The starting design is an antibody Fv whose heavy-chain loops lie along a helix and a neighbouring strand of its target, a metallopeptidase family protein, while the light chain covers an adjoining patch. All structures and effects described here come from a structural model and are plausible predictions, unverified by experiment.

Starting design: VH: QVQLVQSGGEVKKPGASVKVSCKASGYIYSFRGVSWVRQAPGQGLEWMGWINAARDKTKYAQKVQGRVSMTIDTHTSTANMELRSLRSDDTAVYYCAKPVFSRFEGGVRPSKLVWGQGTTVTVSS VL: DVVMTQSPLSLPVTLGQPASISCRSSQSLLSKYGTNLLSWFQQRPGQSPRRLIYKASKRASGVPDRFSGSGSGTDFTLKISRVEAEDVGVYYCMQLLQTPYTFGGGTKVEIK

Target: MFPVSRERFEAAVMQAIEAIPAEFQPYLEDIHFLVADDSGLRLFGLYEGAGVLAETNLPPRITLFKDTHEHFAESWQELETQVRRTLEHEIGHHFQMGEQELPH

Predicted starting complex, target first:
């Protein structure tokens, strides 16, 4: 377990978004990245949207669950790495791609 | 608020090199990605390239390929663009630009593109 | 390279009246993901550019709602519903579909 402040966790999220390859960045500009406390389900993240191909009045949302990340991390580096993995996975849903299909 | 502060203007002779710096000031969560754009006197904007230091990648416009190098020093939050073998048509204002996030109740979102103030480079014999 | 053509090159307007700026691309900017990758920028005299519109029609944060973008594929429009004195400057469209990213030649908006 590695507890962090909400502001520290949000910084990790922003750093992970910036690390997404530049060619994908224009597609992320209307996504809301939410930070929520875990509901006890031990989810890392959740994508809510119709995907990049669909038109909708609601912005796509990616929720990252702070408590889950804290629970499974034993260091700052482990927490940062998992935040990046979670974000890449949920962004994959936005593009309808698997986590391994995003460029590294 | 995040600001990008660029180095001062320079006058160079043809064949020389110039290095324009772009430093982030204010609150910064990460400084790993920057785009560079230039504007010749009385003309429009021209994209020069970008750097993504998190992925160790650069992309340059073909017009400057082979003469330009872009780097980021993440410890000092400073981006540098070096343009070599200068020609008179490299006379321009050079801008850096970076996406910035907003915090909001519930999370973060991309919010705006922040530009540096510009650096005038004059190439004359 | 994707060529971006703007019209008009100069647009004198009366304060409080609407303004419309056209941008045409040499190829469709509708990506395989269904998104039009076109942005609009404003450059006031003596200032750095600022982004007004992204994804053809979405206003950037802090941009007044008198600015709107429309269009798809190869034809795009920026509209200012009621021009204010602070809207004087040069407006650029920019495609982000593929590198090198390219700008239109600019449209100078001025008060007549």

Binder residues carry H: or L: for the heavy or light chain, and target residues have no prefix. Numbering runs sequentially along each chain, without an antibody scheme.

CDR-H1 meets the helix around Glu18, CDR-H3 pairs its backbone with Phe33 and Val35, and the light chain gathers around Tyr27, Glu29 and Asp30. Each trial starts from the parent, the best design so far.

## Trial 1: Three separate loops

What do H:Ser30→Thr, H:Arg103→Leu and L:Leu96→Asn do together? The serine touches Gln15 and hydrogen-bonds to Glu18, the arginine forms a salt bridge with Glu10, and L:Leu96 rests on Pro26.

Predicted affinity is about unchanged, so the parent stays. H:Leu103 meets Met14, while the other two new residues only graze the target. The added hydrophobic contact may offset the lost polar ones.

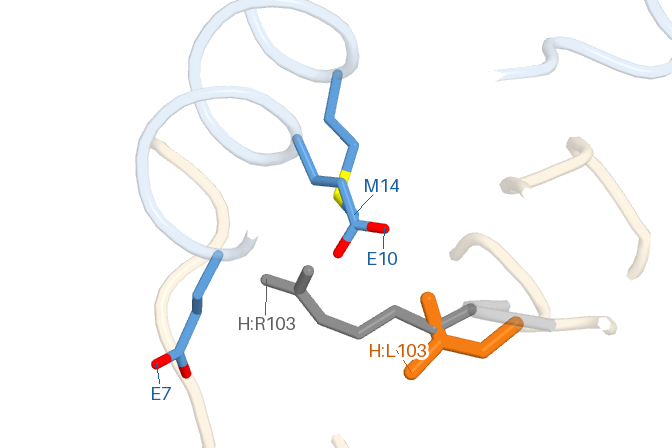
H:Arg103→Leu, with the old side chain gray, the new one orange, and target residues Glu7, Glu10 and Met14 blue. Throughout, dashed lines are the polar contacts of just the one model drawn; the text follows the consensus of the predictions, so the two can differ.

## Trial 2: Two tyrosines and an arginine

How do H:Tyr29→Thr, H:Arg55→Pro and L:Tyr33→Phe fare? H:Tyr29 contacts Met14 and Gln15, H:Arg55 lies against Ala19 and Pro21 and bonds to the His104 backbone, and L:Tyr33 sits among Tyr27, Val52 and Phe95.

The predicted loss is large. No reliable binding arrangement emerges, so contacts cannot explain it, though proline might distort CDR-H2.

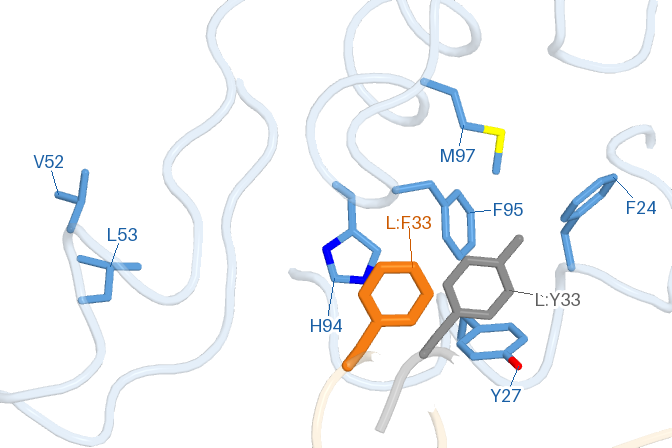
L:Tyr33→Phe with target residues including Phe24, Tyr27, Val52 and Phe95.

## Trial 3: CDR-H2, CDR-H3 and CDR-L1

What about H:Arg55→Lys, H:Gly106→Pro and L:Tyr33→Asn? The arginine touches Ala19, Pro21 and His104, the glycine shares a backbone hydrogen bond with Val35, and the tyrosine meets Tyr27, Val52 and Phe95.

The set is expected to reduce affinity sharply, and the binder cannot be placed with confidence. Proline could disturb the strand pairing, and asparagine may suit a hydrophobic patch poorly, but neither is tested alone.

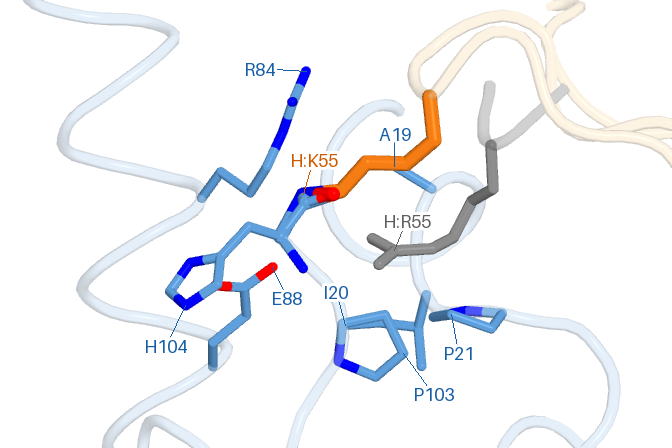
H:Arg55→Lys near Ala19, Pro21 and His104.

## Trial 4: The light-chain framework

Does L:Tyr54→Leu matter, where the ring leans on Glu29?

The predicted effect is neutral, and tyrosine stays. Leucine also rests on Glu29, suggesting that this contact needs no aromatic ring.

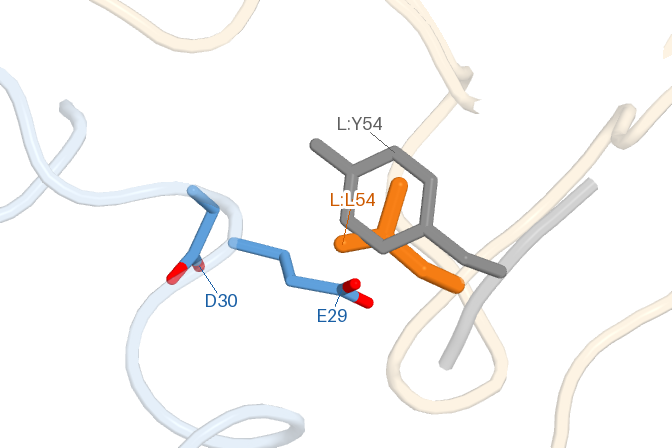
L:Tyr54→Leu beside Glu29 and Asp30.

## Trial 5: Aromatic swaps and an arginine

What follows from H:Arg55→Leu, H:Phe101→Tyr and L:Tyr33→Phe? H:Phe101 covers Met14 and Ile17, H:Arg55 reaches Ala19, Pro21 and His104, and L:Tyr33 touches Tyr27, Val52 and Phe95.

Together they are predicted to destabilize the complex greatly. Most packing survives, but H:Leu55 loses His104, and H:Tyr29 loses its backbone bond to Gln15. Those losses, or the added and removed hydroxyls, may contribute; the contacts do not single out a cause.

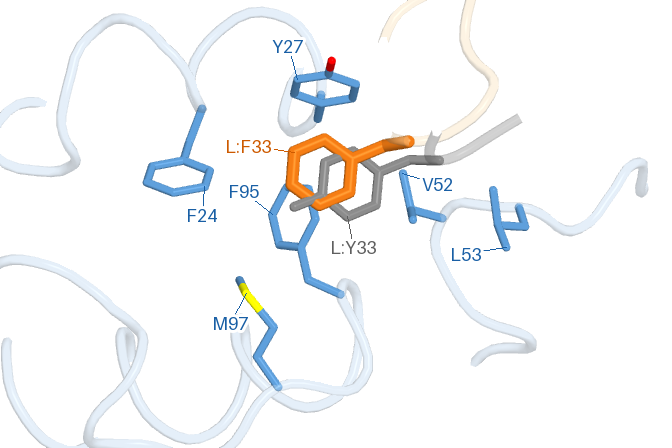
L:Tyr33→Phe among Phe24, Tyr27, Val52 and Phe95.

## Trial 6: Beside the strand and Tyr27

How does the complex take H:Gly107→Ser, L:Ser31→Ile and L:Thr35→Tyr? The glycine skims Arg6, Glu10 and the strand from Phe33 to Val35. Both light-chain residues touch Tyr27, the serine with a hydrogen bond.

The predicted effect is strongly negative, leaving no dependable structure to inspect. Crowding near the strand or around Tyr27 is one possible cause.

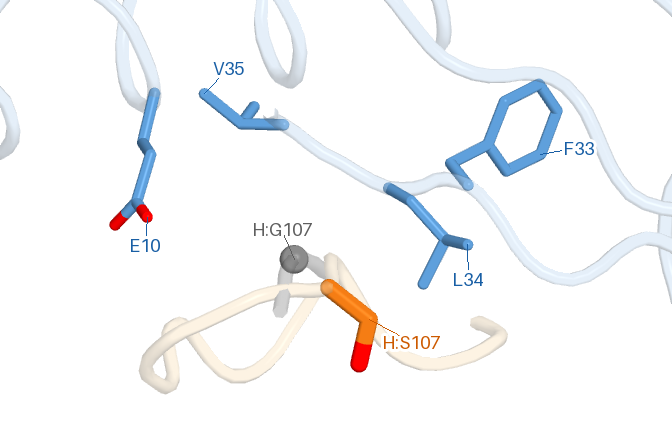
H:Gly107→Ser with Glu10, Phe33, Leu34 and Val35.

## Trial 7: A glycine in CDR-H1

What happens with H:Gly33→Phe, where the glycine backbone hydrogen-bonds to Glu18?

This is expected to enhance affinity, and it becomes the parent. Phenylalanine keeps the bond and settles against Glu18 and Ala22, probably covering surface that glycine leaves open.

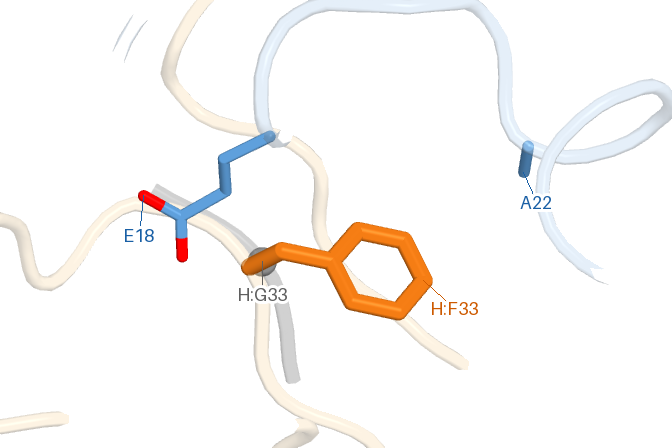
H:Gly33→Phe beside Glu18 and Ala22.

## Trial 8: Serine beside Tyr27

What does L:Leu37→Ser do, given that the leucine lies against Tyr27?

It brings a predicted loss and is dropped. Serine hydrogen-bonds to Tyr27, and elsewhere H:Arg109 loses contact with His32. A polar group seems a poor substitute for nonpolar packing on this ring.

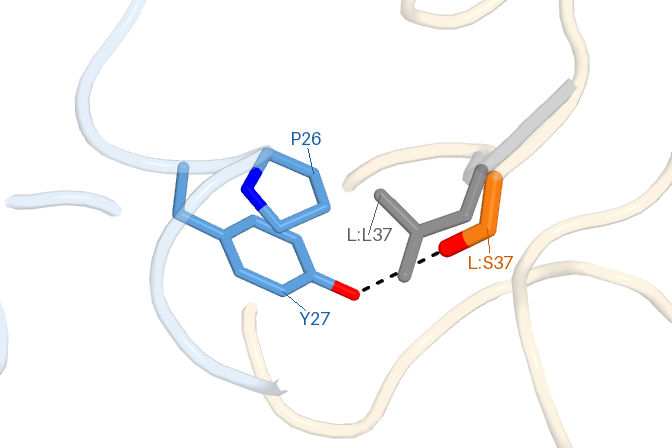
L:Leu37→Ser with Pro26 and Tyr27.

## Trial 9: A proline in CDR-H3

How does H:Pro110→Ile fare, at a position touching Glu29?

The replacement is predicted to stabilize the complex and is carried forward. Isoleucine keeps Glu29 and also reaches Ile17. This extra hydrophobic contact likely helps, even though H:Arg109 loses contact with His32.

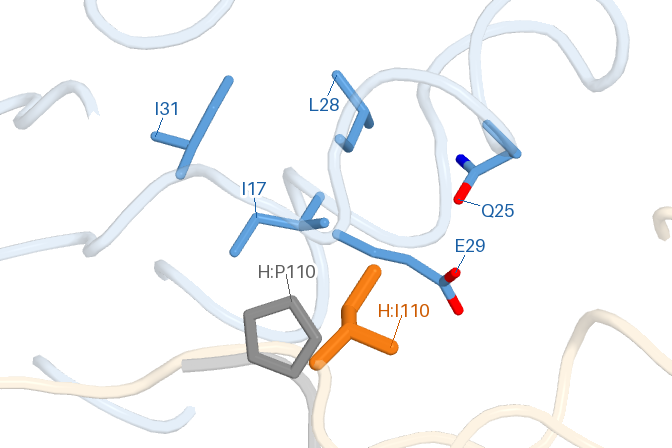
H:Pro110→Ile near Ile17, Leu28 and Glu29.

## Trial 10: Heavy-chain charges

What comes of H:Arg32→Asn, H:Pro99→Lys and H:Glu105→Pro? The arginine backbone bonds to Glu18, while the other two have no lasting target contact.

The result is a predicted gain, and all three join the parent. H:Asn32 adds a side-chain hydrogen bond to Glu18, H:Lys99 forms a salt bridge with Glu29 and bonds to the Gln25 backbone, and the H:Pro105 backbone bonds to Arg6. Any of these polar links could contribute, so the credit belongs to the set.

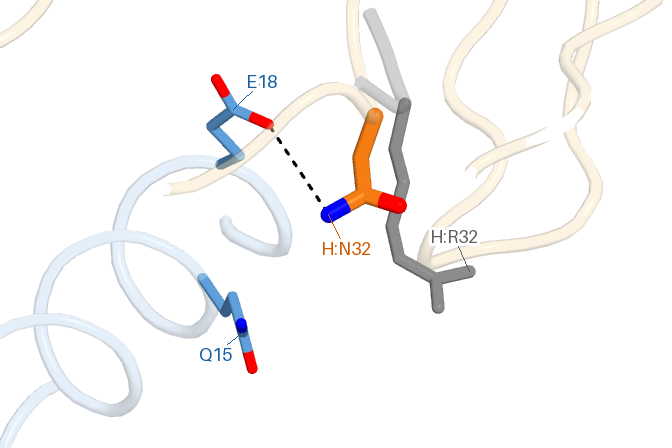
H:Arg32→Asn beside Gln15 and Glu18.

## Trial 11: Alanine beside Tyr27

What if L:Leu37→Ala shortens the side chain resting on Tyr27?

Expected affinity holds level, and the parent stays. Alanine still touches the ring, and L:Leu96 gains Pro26 as L:Ser31 and L:Thr35 lose their Tyr27 contacts. Serine's earlier cost therefore probably reflects polarity more than size.

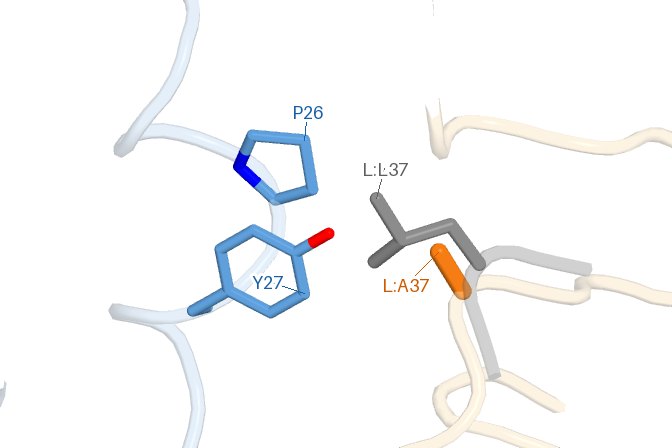
L:Leu37→Ala with Pro26 and Tyr27.

## Trial 12: Proline beside Tyr27

And L:Leu37→Pro, at that same Tyr27 contact?

No clear change is predicted, so leucine remains. Proline keeps the contact while several neighbours lose theirs, which fits a position that accepts varied nonpolar shapes.

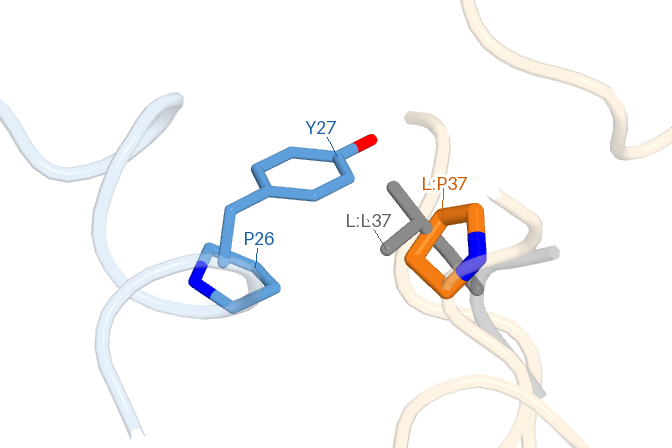
L:Leu37→Pro with Pro26 and Tyr27.

## Trial 13: Charge reversal in CDR-L2

What does L:Lys55→Asp do? The lysine touches Tyr27, bonds to its backbone and forms a salt bridge with Asp30.

The predicted effect is roughly nil, and the parent is kept. Aspartate puts a like charge near Asp30, but L:Lys58 takes up a salt bridge there and H:Arg109 bonds to the Glu29 backbone, which may compensate.

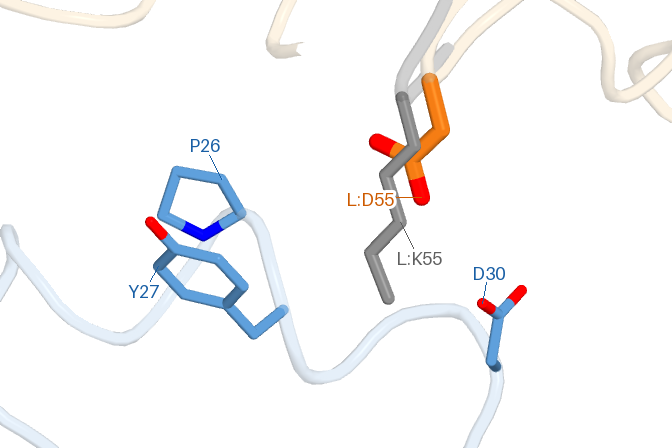
L:Lys55→Asp near Pro26, Tyr27 and Asp30.

## Trial 14: A ring in CDR-L1

How does L:Thr35→Tyr behave alone, where threonine touches Tyr27?

Modelled affinity stays about the same, and threonine is retained. Tyrosine reaches Val52 as well as Tyr27, to no evident benefit. This hints that the loss in trial 6 involves the other replacements, although the parent now differs.

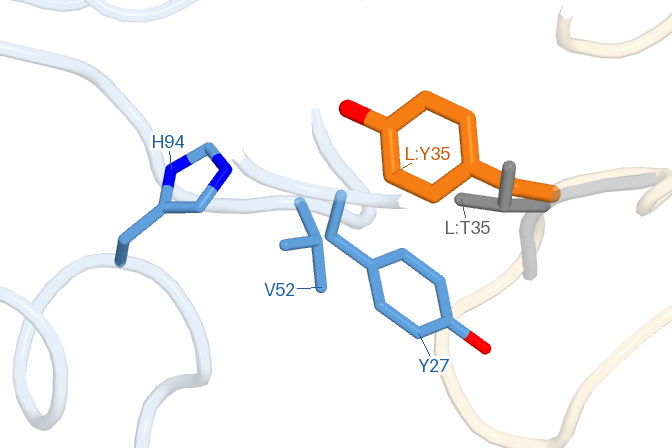
L:Thr35→Tyr with Tyr27, Val52 and His94.

## Trial 15: A branched side chain in CDR-L1

What if L:Thr35→Ile takes over threonine's contact with Tyr27?

Neither gain nor loss is predicted, and the parent stands. Isoleucine also lies against the ring, so the threonine hydroxyl appears dispensable.

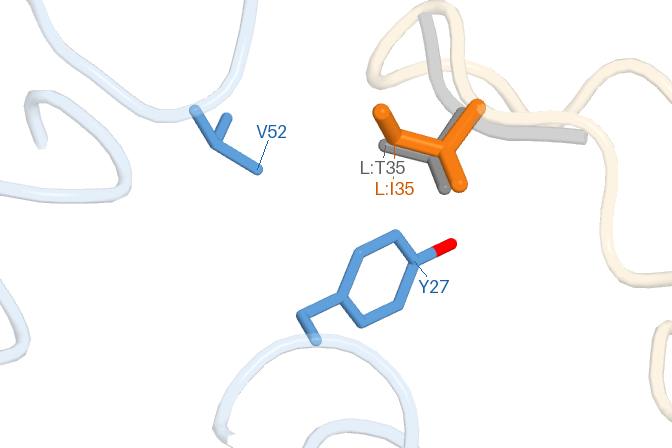
L:Thr35→Ile beside Tyr27 and Val52.

## Trial 16: A glycine in CDR-L1

What is the effect of L:Gly34→Thr, where glycine just brushes Leu53?

The complex is predicted to be about as stable as before, and glycine stays. Threonine only skims Val52 and Leu53, probably too lightly to matter.

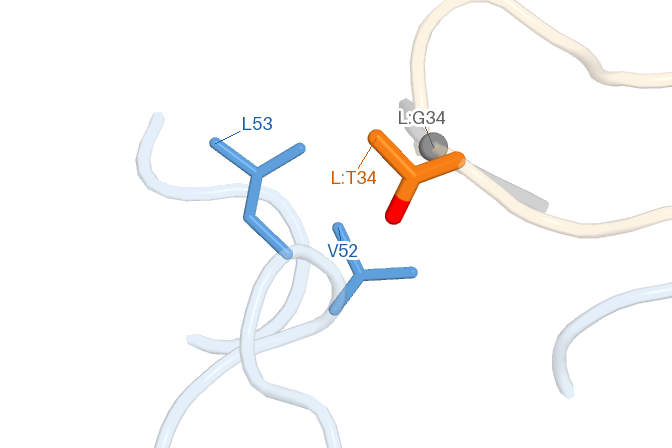
L:Gly34→Thr near Val52 and Leu53.

## What does this target want from a binder?

The best design, from trial 10, carries H:Arg32→Asn, H:Gly33→Phe, H:Pro99→Lys, H:Glu105→Pro and H:Pro110→Ile, for a large predicted gain over the start.

Final design: VH: QVQLVQSGGEVKKPGASVKVSCKASGYIYSFNFVSWVRQAPGQGLEWMGWINAARDKTKYAQKVQGRVSMTIDTHTSTANMELRSLRSDDTAVYYCAKKVFSRFPGGVRISKLVWGQGTTVTVSS VL: DVVMTQSPLSLPVTLGQPASISCRSSQSLLSKYGTNLLSWFQQRPGQSPRRLIYKASKRASGVPDRFSGSGSGTDFTLKISRVEAEDVGVYYCMQLLQTPYTFGGGTKVEIK

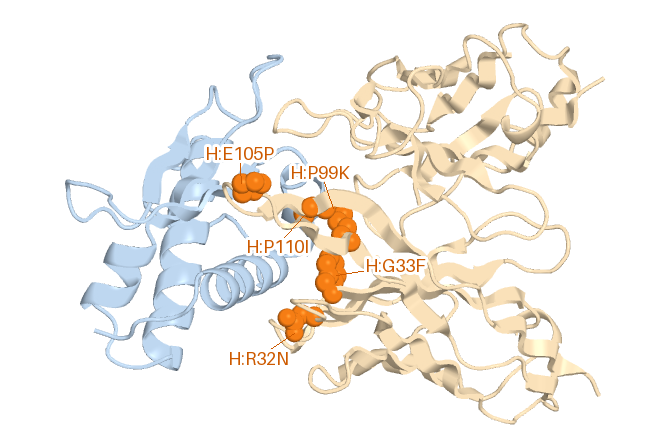
The final complex, with the target pale blue, the binder pale orange and side chains that differ from the start as orange spheres.

The predictions favor hydrophobic bulk at H:Phe33, which ends up against Ala22 and Gln25, and at H:Ile110, which ends up against Leu28 and Glu29. The favored design covers Met14 with H:Tyr29, H:Phe101 and H:Val108. It surrounds Glu18 with the hydrogen-bonding H:Ser30 and H:Asn32 and the positive H:Lys98, and meets Glu29 with H:Lys99 and L:Arg51. The backbones of H:Gly106 and H:Val108 pair with the target strand.

On the light chain, the predictions favor a nonpolar residue at L:37 against Tyr27 and disfavor serine there, while the single replacements at L:34, L:35, L:54 and L:55 make little difference. They also suggest keeping H:Arg55, L:Tyr33, H:Gly106 and H:Gly107. Every large predicted loss alters at least one of these, though always alongside other replacements, so their individual importance remains uncertain.